Q: The target is a DUF5063 domain-containing protein from Chitinophagaceae.

Target sequence: MTDTKPLPIDEILRTKEFKSFVECAENFCLFIEKGTADAEKEFLIATQYHLLTLYNLGRNLPSVQLETDTEFDVKLDDKEMKAQLQLIANRVPFSYYWAVLNPVDLNNLAETGTGDLVDDLGDIYKDLKEALILHDKSEIGAMENAIFQFKFGYDNHWGEHCIEALYAIHHYLSQNR

Starting binder: MAERRRRRLRLPEGFEDVVVEDVSDEDVEEFLRLIDEVGKDPRVRAMVKFFQKNNPGGLTERDVRVLVEEMRRMRR

Structure prediction before any mutation:
Amino acid sequence: MTDTKPLPIDEILRTKEFKSFVECAENFCLFIEKGTADAEKEFLIATQYHLLTLYNLGRNLPSVQLETDTEFDVKLDDKEMKAQLQLIANRVPFSYYWAVLNPVDLNNLAETGTGDLVDDLGDIYKDLKEALILHDKSEIGAMENAIFQFKFGYDNHWGEHCIEALYAIHHYLSQNR
Amino acid sequence: MAERRRRRLRLPEGFEDVVVEDVSDEDVEEFLRLIDEVGKDPRVRAMVKFFQKNNPGGLTERDVRVLVEEMRRMRR
Repeated sequence: MTDTKPLPIDEILRTKEFKSFVECAENFCLFIEKGTADAEKEFLIATQYHLLTLYNLGRNLPSVQLETDTEFDVKLDDKEMKAQLQLIANRVPFSYYWAVLNPVDLNNLAETGTGDLVDDLGDIYKDLKEALILHDKSEIGAMENAIFQFKFGYDNHWGEHCIEALYAIHHYLSQNR
Repeated sequence: MAERRRRRLRLPEGFEDVVVEDVSDEDVEEFLRLIDEVGKDPRVRAMVKFFQKNNPGGLTERDVRVLVEEMRRMRR
């Protein structure tokens, strides 16, 4: 995942792979924001599609040569984010699920924690939306930071949430055929 | 009763102070050492800010360990 050499921003922006990722991220954020009247099961099926596509395309995110200050950073308004989390919560049939902590650390006793599908989807949305806002500023420094955030977040935050949410959704759909 | 332990870390010029929560002294020391070594790389500030946005109560042990691993890679 992180073995690619940092690339110049103009090389990245030209690739079909990056353009496809941005489109996928935009589609996911719009899907979350618009809130359909779909039944809960149909919402999960659509979410599953989006998360699979995001995760797969995220695999191809490049490391960017980041030359600029982080002053271009963006944070979503807390009130708007809280409202978005409530909308997600109203659309899912469940929130909590069991998770195994540190699953590849086999030298310790297995430890369980509580996963939260609403927080998973919210965290993915927040990360992608903030990076998209930077991407859409069309300034080189902001676009560098957007690409950095997409990649860093894939490796260390929203990508993990994709897998966790997919795990939970898969099990729910299997039990509720 | 186990209370969450918060510490404010003073970082070199170019960084805002960082709050950490329930982070071991060992991980704090390694983090600060690496900041001194590679903290001028713009990616370091971007990574720290990314986690600060996600954890307004302070960076977790996991956040600090991710940052340490990323900075170790930069030393090469």

A: All structures and binding outcomes here are computational predictions, and none has been measured.

Q: The first round is R43->L in the binder. Is predicted binding increased, decreased or unchanged?

A: Increased, so this becomes the parent, the design that further changes build on. In helix 2, R43 lies against the target's L66 and F148. Leucine keeps only the F148 contact, while binder F51 gains target N156 and a few contacts elsewhere lapse. An uncharged side chain may suit this hydrophobic patch better.

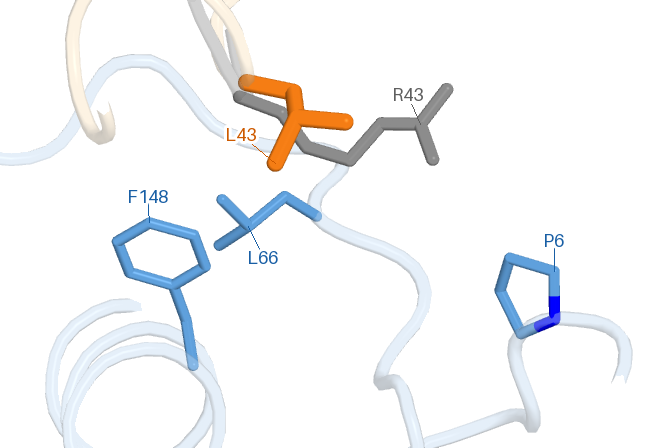
R43->L near target P6, L66 and F148, with the old side chain gray, the new one orange and target residues blue. Here and below, any dashes link polar atoms that lie close in one sampled model; some don't hold up in repeat predictions, and the text doesn't count them.

Q: True or false: with N54->H, the binder is predicted to bind less well than the parent.

A: False; it is expected to bind about as well, and the parent stays. Asparagine and histidine at this helix 2 position both rest against target H157, so the ring finds no new partner.

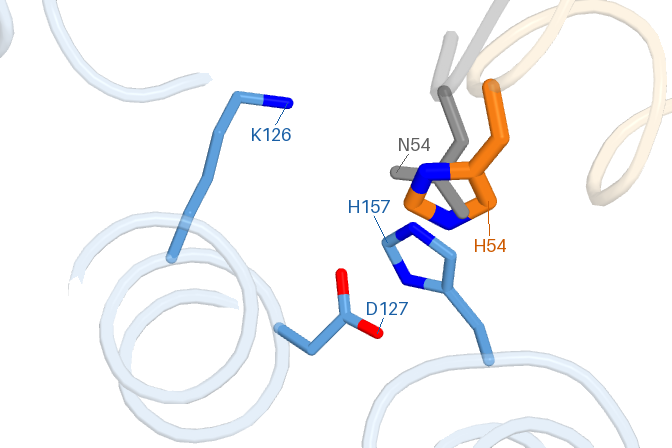
N54->H beside target K126, D127 and H157.

Q: For predicted binding, is L43->Y/N54->H an upgrade or a downgrade?

A: An upgrade, and both changes carry forward. Tyrosine reaches target L66 as well as F148, H54 stays against target H157, and binder F50 also meets F148. Since N54->H alone makes little difference, tyrosine is the likely source of the gain, perhaps because its broad ring covers more of the patch.

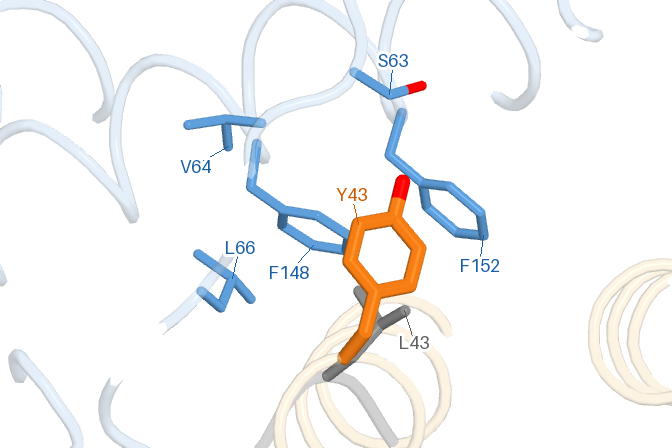
L43->Y among target S63, V64, L66, F148 and F152.

Q: In which direction does P42->A/F51->L/K53->R/E70->D push modelled binding?

A: Sharply downward. Leucine at 51 keeps target F152 but loses N156, and arginine at 53 trades a salt bridge with target E130 for one with D73 and a hydrogen bond to the V74 backbone. Binder positions 42 and 70 only graze the target either way. Losing the aromatic ring may matter, but the four effects cannot be separated.

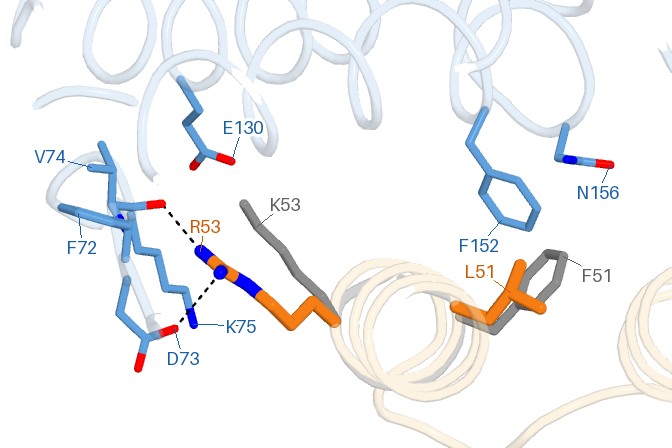
K53->R and F51->L with target D73, V74, E130, F152 and N156.

Q: Does F15->Y/Q52->I/L59->I/D63->N lose predicted affinity?

A: No, it gains predicted affinity and becomes the parent. Binder positions 15 and 59 are in loops, 52 is in helix 2 and 63 in helix 3, and none has a lasting target contact before or after. Binder V66 picks up target F152, while binder K49 loses a salt bridge to target E71. These contacts do not explain the gain.

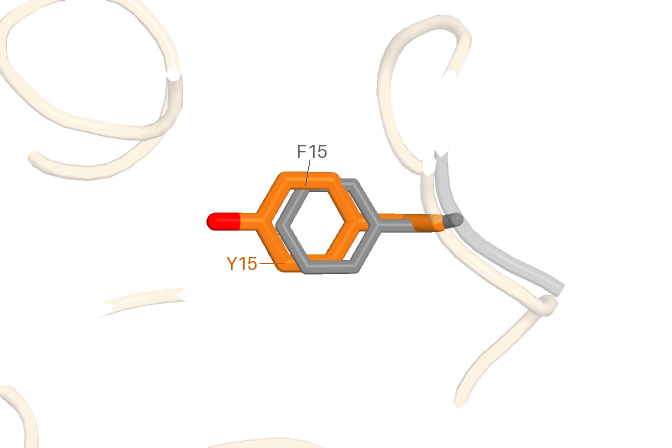
F15->Y, with no target residue near enough to draw.

Q: How would you classify the computed effect of P42->L/Y43->E/H54->R/I59->L on binding?

A: Decreased. L42 extends along the target loop to D69, and R54 adds a salt bridge with target D127, but E43 hardly reaches target L66 and F148, which tyrosine covers. Position 59 remains off the interface. Placing a carboxylate by a hydrophobic patch plausibly costs more than the new contacts return.

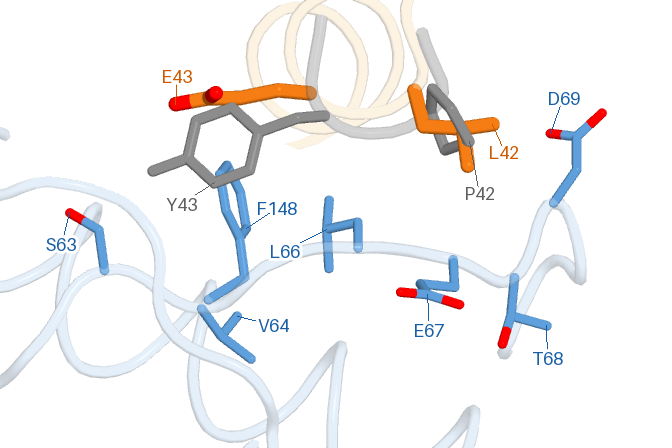
P42->L and Y43->E beside target L66, E67, T68, D69 and F148.

Q: True or false: G39->S weakens predicted binding.

A: False; the prediction is about level, and the parent is kept. Neither glycine nor serine in this binder loop steadily touches the target. Binder K49 regains its salt bridge to target E71, with no evident benefit.

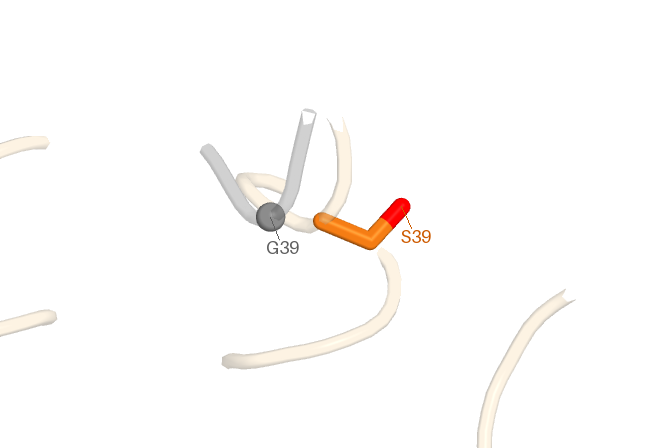
G39->S, with no target residue within drawing range.

Q: Is F50->R/M71->A a predicted upgrade or downgrade?

A: A large downgrade, and the binder shifts on the target. In helix 2, F50 nestles among target F148, F152, G153 and H157. Arginine keeps the two phenylalanines and adds Q149, but leaves G153 and H157. A charge probably fits this aromatic site poorly, though binder position 71, off the interface in helix 3, could contribute through the fold.

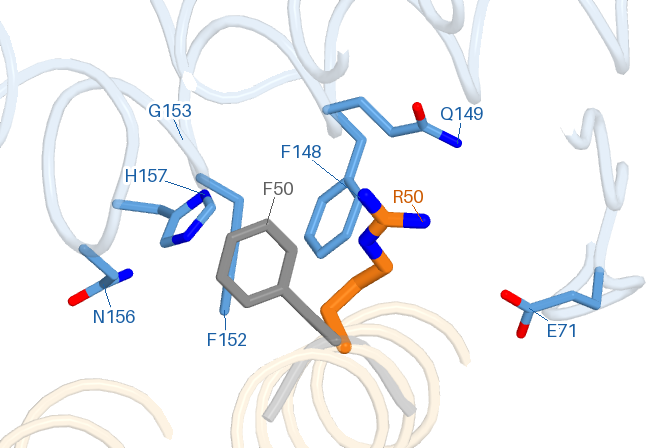
F50->R amid target F148, Q149, F152, G153 and H157.

Q: Which way does P42->K/M47->W/K53->R/R73->Q move expected binding?

A: Far downward. Tryptophan meets target F148 and F152 just as methionine does, but binder F50 loses target G153, which could reflect crowding. Q73 gives up the salt bridge to target D3, and binder R45 loses its own to target D69. K42 and R53 add hydrogen bonds to the target backbone, evidently without making up the difference. No single change can be blamed.

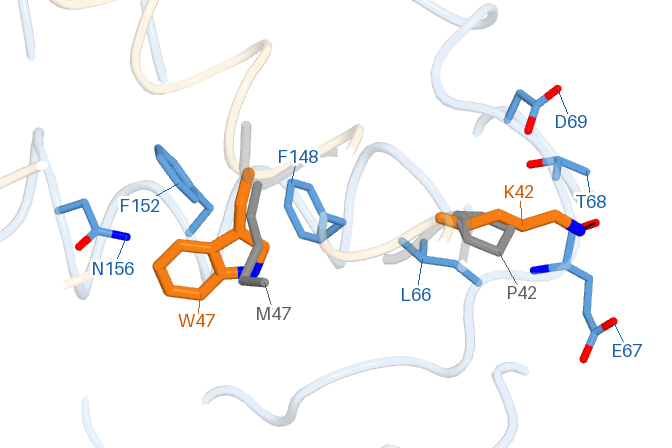
P42->K and M47->W with target L66, E67, T68, F148 and F152.

Q: Does the P42->D/F50->V/F51->K/K53->L variant lose computed affinity?

A: Yes, the predicted loss is large, and the binder cannot be placed reliably, so its new contacts are unknown. The changes remove both phenylalanine rings that meet target F152, along with the lysine that pairs with target E130. They also put an acid where the parent faces the target's acidic loop. Any of these could contribute.

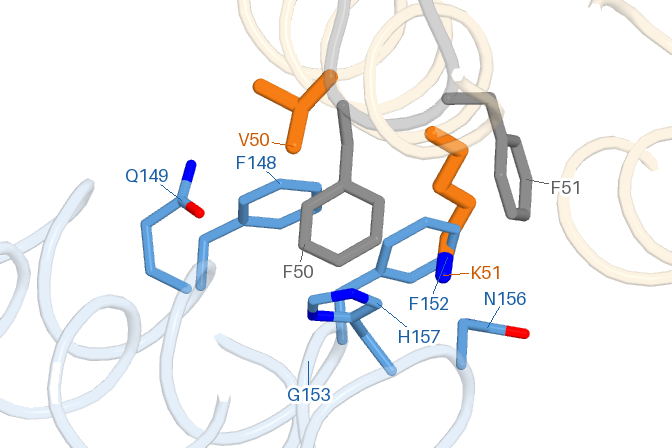
F50->V and F51->K, overlaid on the parent's pose, near target F148, F152, N156 and H157.

Q: With A46->I, is modelled binding increased, decreased or unchanged?

A: Decreased. This helix 2 alanine sits against target F148, and isoleucine keeps that contact while adding N145. However, binder P42 loses target T68, and binder R45 no longer lies against target D69. The branched side chain may wedge the helix away from that loop, which suggests that small size is useful here.

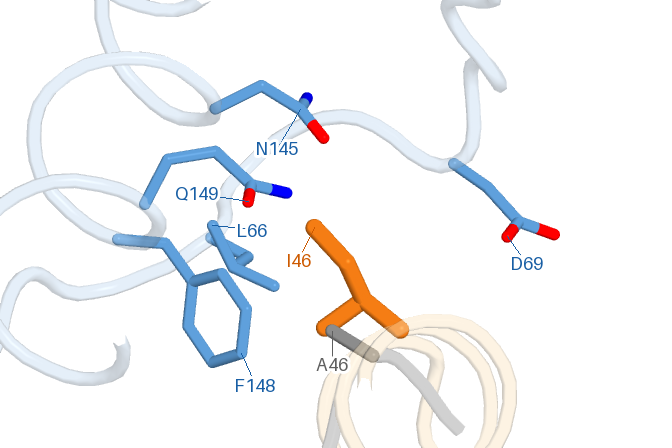
A46->I near target L66, D69, N145, F148 and Q149.

Q: True or false: with R73->Y, predicted binding falls below the parent's.

A: False; it is much the same, so the parent stands. In helix 3, R73 forms a salt bridge with target D3, whereas tyrosine only brushes the target's N-terminal residues. That bridge appears dispensable, as ion pairs at chain ends often are.

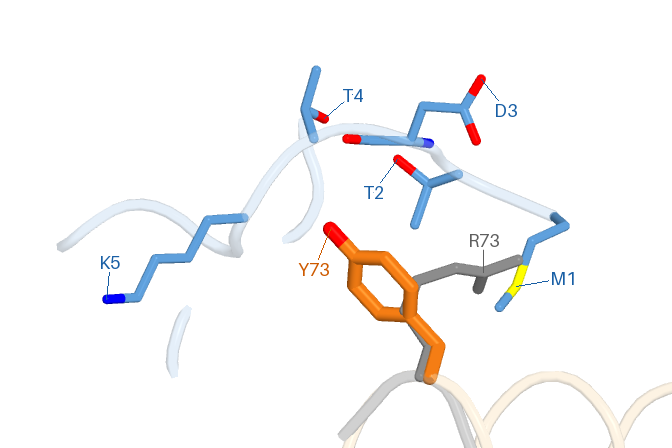
R73->Y beside target M1 through K5.

Q: Is E70->S an upgrade or a downgrade in the predictions?

A: Neither; it is a sideways move and is not kept. In helix 3, E70 sits near the like charge of target D3, and serine makes no steady target contact. Removing the acid brings no clear gain, so any repulsion is probably weak.

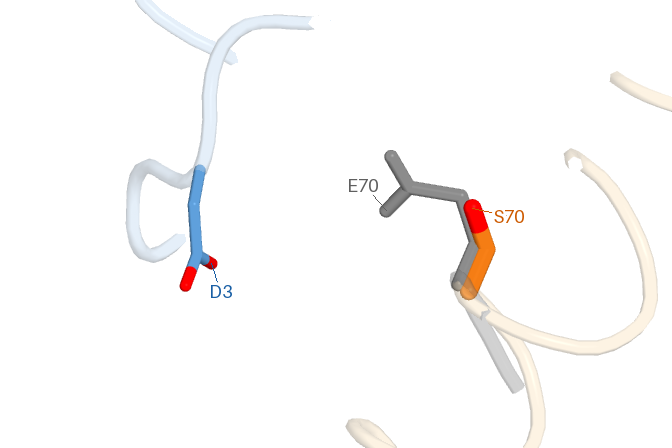
E70->S with target D3.

Q: In which direction does R62->K push computed binding?

A: Nowhere much, and the parent stays. Lysine preserves the salt bridge from helix 3 to target E160, so either positive side chain seems adequate.

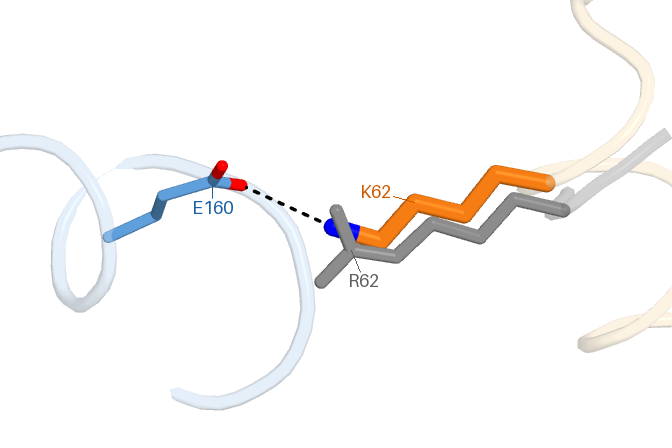
R62->K with target E160.

Q: Is Y43->F/F50->N/F51->N/V66->A expected to lose affinity?

A: Yes, a great deal of predicted affinity is lost, and no trustworthy arrangement of the complex emerges. In the parent, F50, F51 and V66 all gather around target F152. Two polar asparagines and an alanine would plausibly dismantle that hydrophobic cluster. Phenylalanine at 43 keeps a ring, but its own effect is unknown.

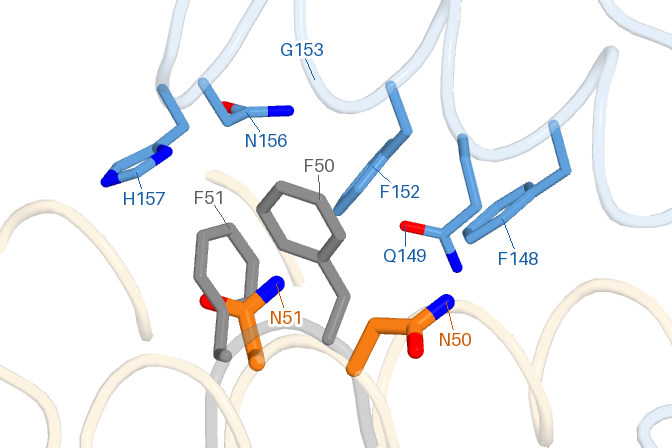
F50->N and F51->N, superimposed on the parent's pose, with target F148, F152, N156 and H157.

Q: Does K49->R/F51->L/R62->Y/E70->D leave predicted binding increased, decreased or unchanged?

A: Greatly decreased. R49 forms salt bridges with target D69 and E71, though it loses lysine's backbone hydrogen bond. L51 lets go of target N156, Y62 forfeits the bridge to target E160, and D70 only skims target F152. The earlier round containing F51->L/E70->D fares similarly, which casts suspicion on that pair without isolating either change.

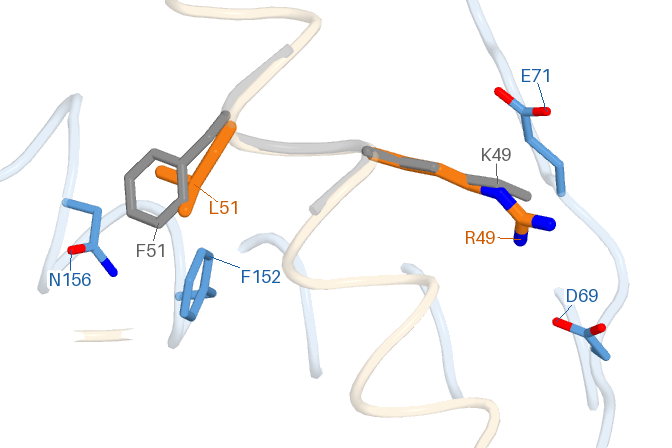
K49->R and F51->L with target D69, E71, F152 and N156.

Q: True or false: S24->T/P42->L/Y43->E/H54->R is modelled to bind less well than the parent.

A: True, and the predicted drop is large. Here E43 does touch target L66 and F148, and hydrogen bonds to the L66 backbone. R54 exchanges target H157 for salt bridges with D127 and E130, L42 trades target T68 for D69, and loop position 24 stays clear of the target. In both rounds sharing those three helix 2 changes, binder F50 loses target F148, so extra polar contacts seem a poor substitute for aromatic packing.

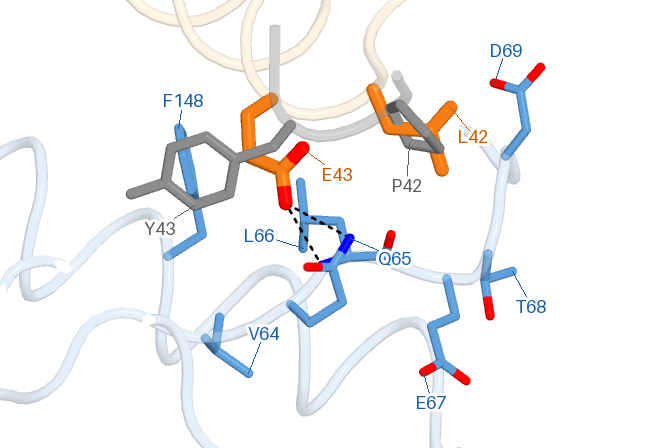
P42->L and Y43->E near target V64 through D69 and F148.

Q: For expected binding, is A46->M/F51->V/K53->N/V66->H an upgrade or a downgrade?

A: A steep downgrade. M46 adds target L66 and N145, but binder P42 and R45 lose the same loop contacts as with isoleucine at 46, and binder M47 leaves target F148. V51 loses target N156, N53 loses the bridge to target E130, and H66 moves from target F152 to a hydrogen bond with N156. Crowding at 46 and thinner packing around F152 may both contribute.

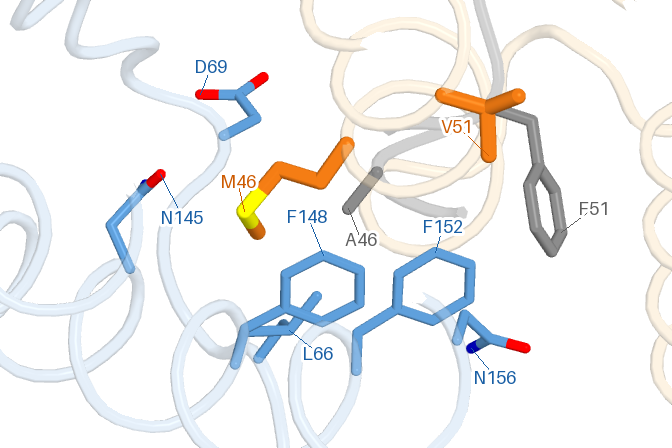
A46->M and F51->V with target L66, N145, F148, F152 and N156.

Q: Which design comes out best overall?

A: The parent from the fifth round, which differs from the start by F15->Y/R43->Y/Q52->I/N54->H/L59->I/D63->N. It is predicted to bind far better than the starting binder, and its interface is modelled with confidence.

Final sequence: MAERRRRRLRLPEGYEDVVVEDVSDEDVEEFLRLIDEVGKDPYVRAMVKFFIKHNPGGITERNVRVLVEEMRRMRR

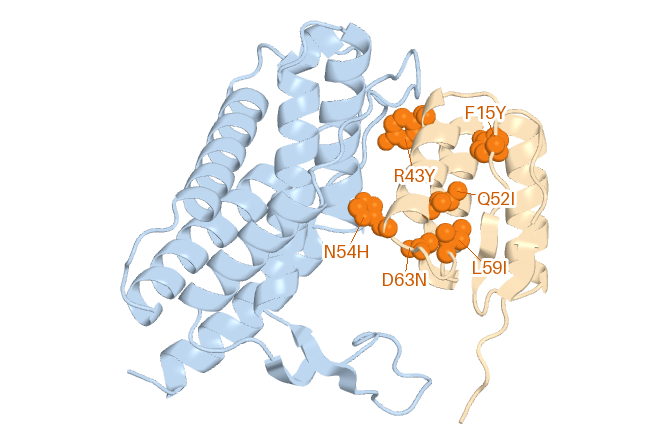
The final complex, with the target pale blue, the binder pale orange and side chains that differ from the start as orange spheres.

Q: So what does this target want from a binder?

A: The predictions favor a hydrophobic, largely aromatic face on helix 2. Binder Y43 spans target L66 and F148, while binder M47, F50 and F51, helped by V66 from helix 3, cover the surface around target F148 and F152. Alanine is preferred to a bulkier residue at 46. The evidence is most direct for binder positions 43 and 46, since 47, 50 and 51 change only alongside others.

Around that core, binder P42 follows the target loop and H54 meets target H157. Positive side chains face the target's acids: binder R45 and K49 pair with D69, K53 with E130, and arginine or lysine at 62 with E160. Binder positions 39, 70 and 73 tolerate the single changes tried.

The predictions disfavor designs with an acid at 43, extra bulk at 46 or 47, or a non-aromatic residue at 50 or 51, even when those designs gain salt bridges elsewhere.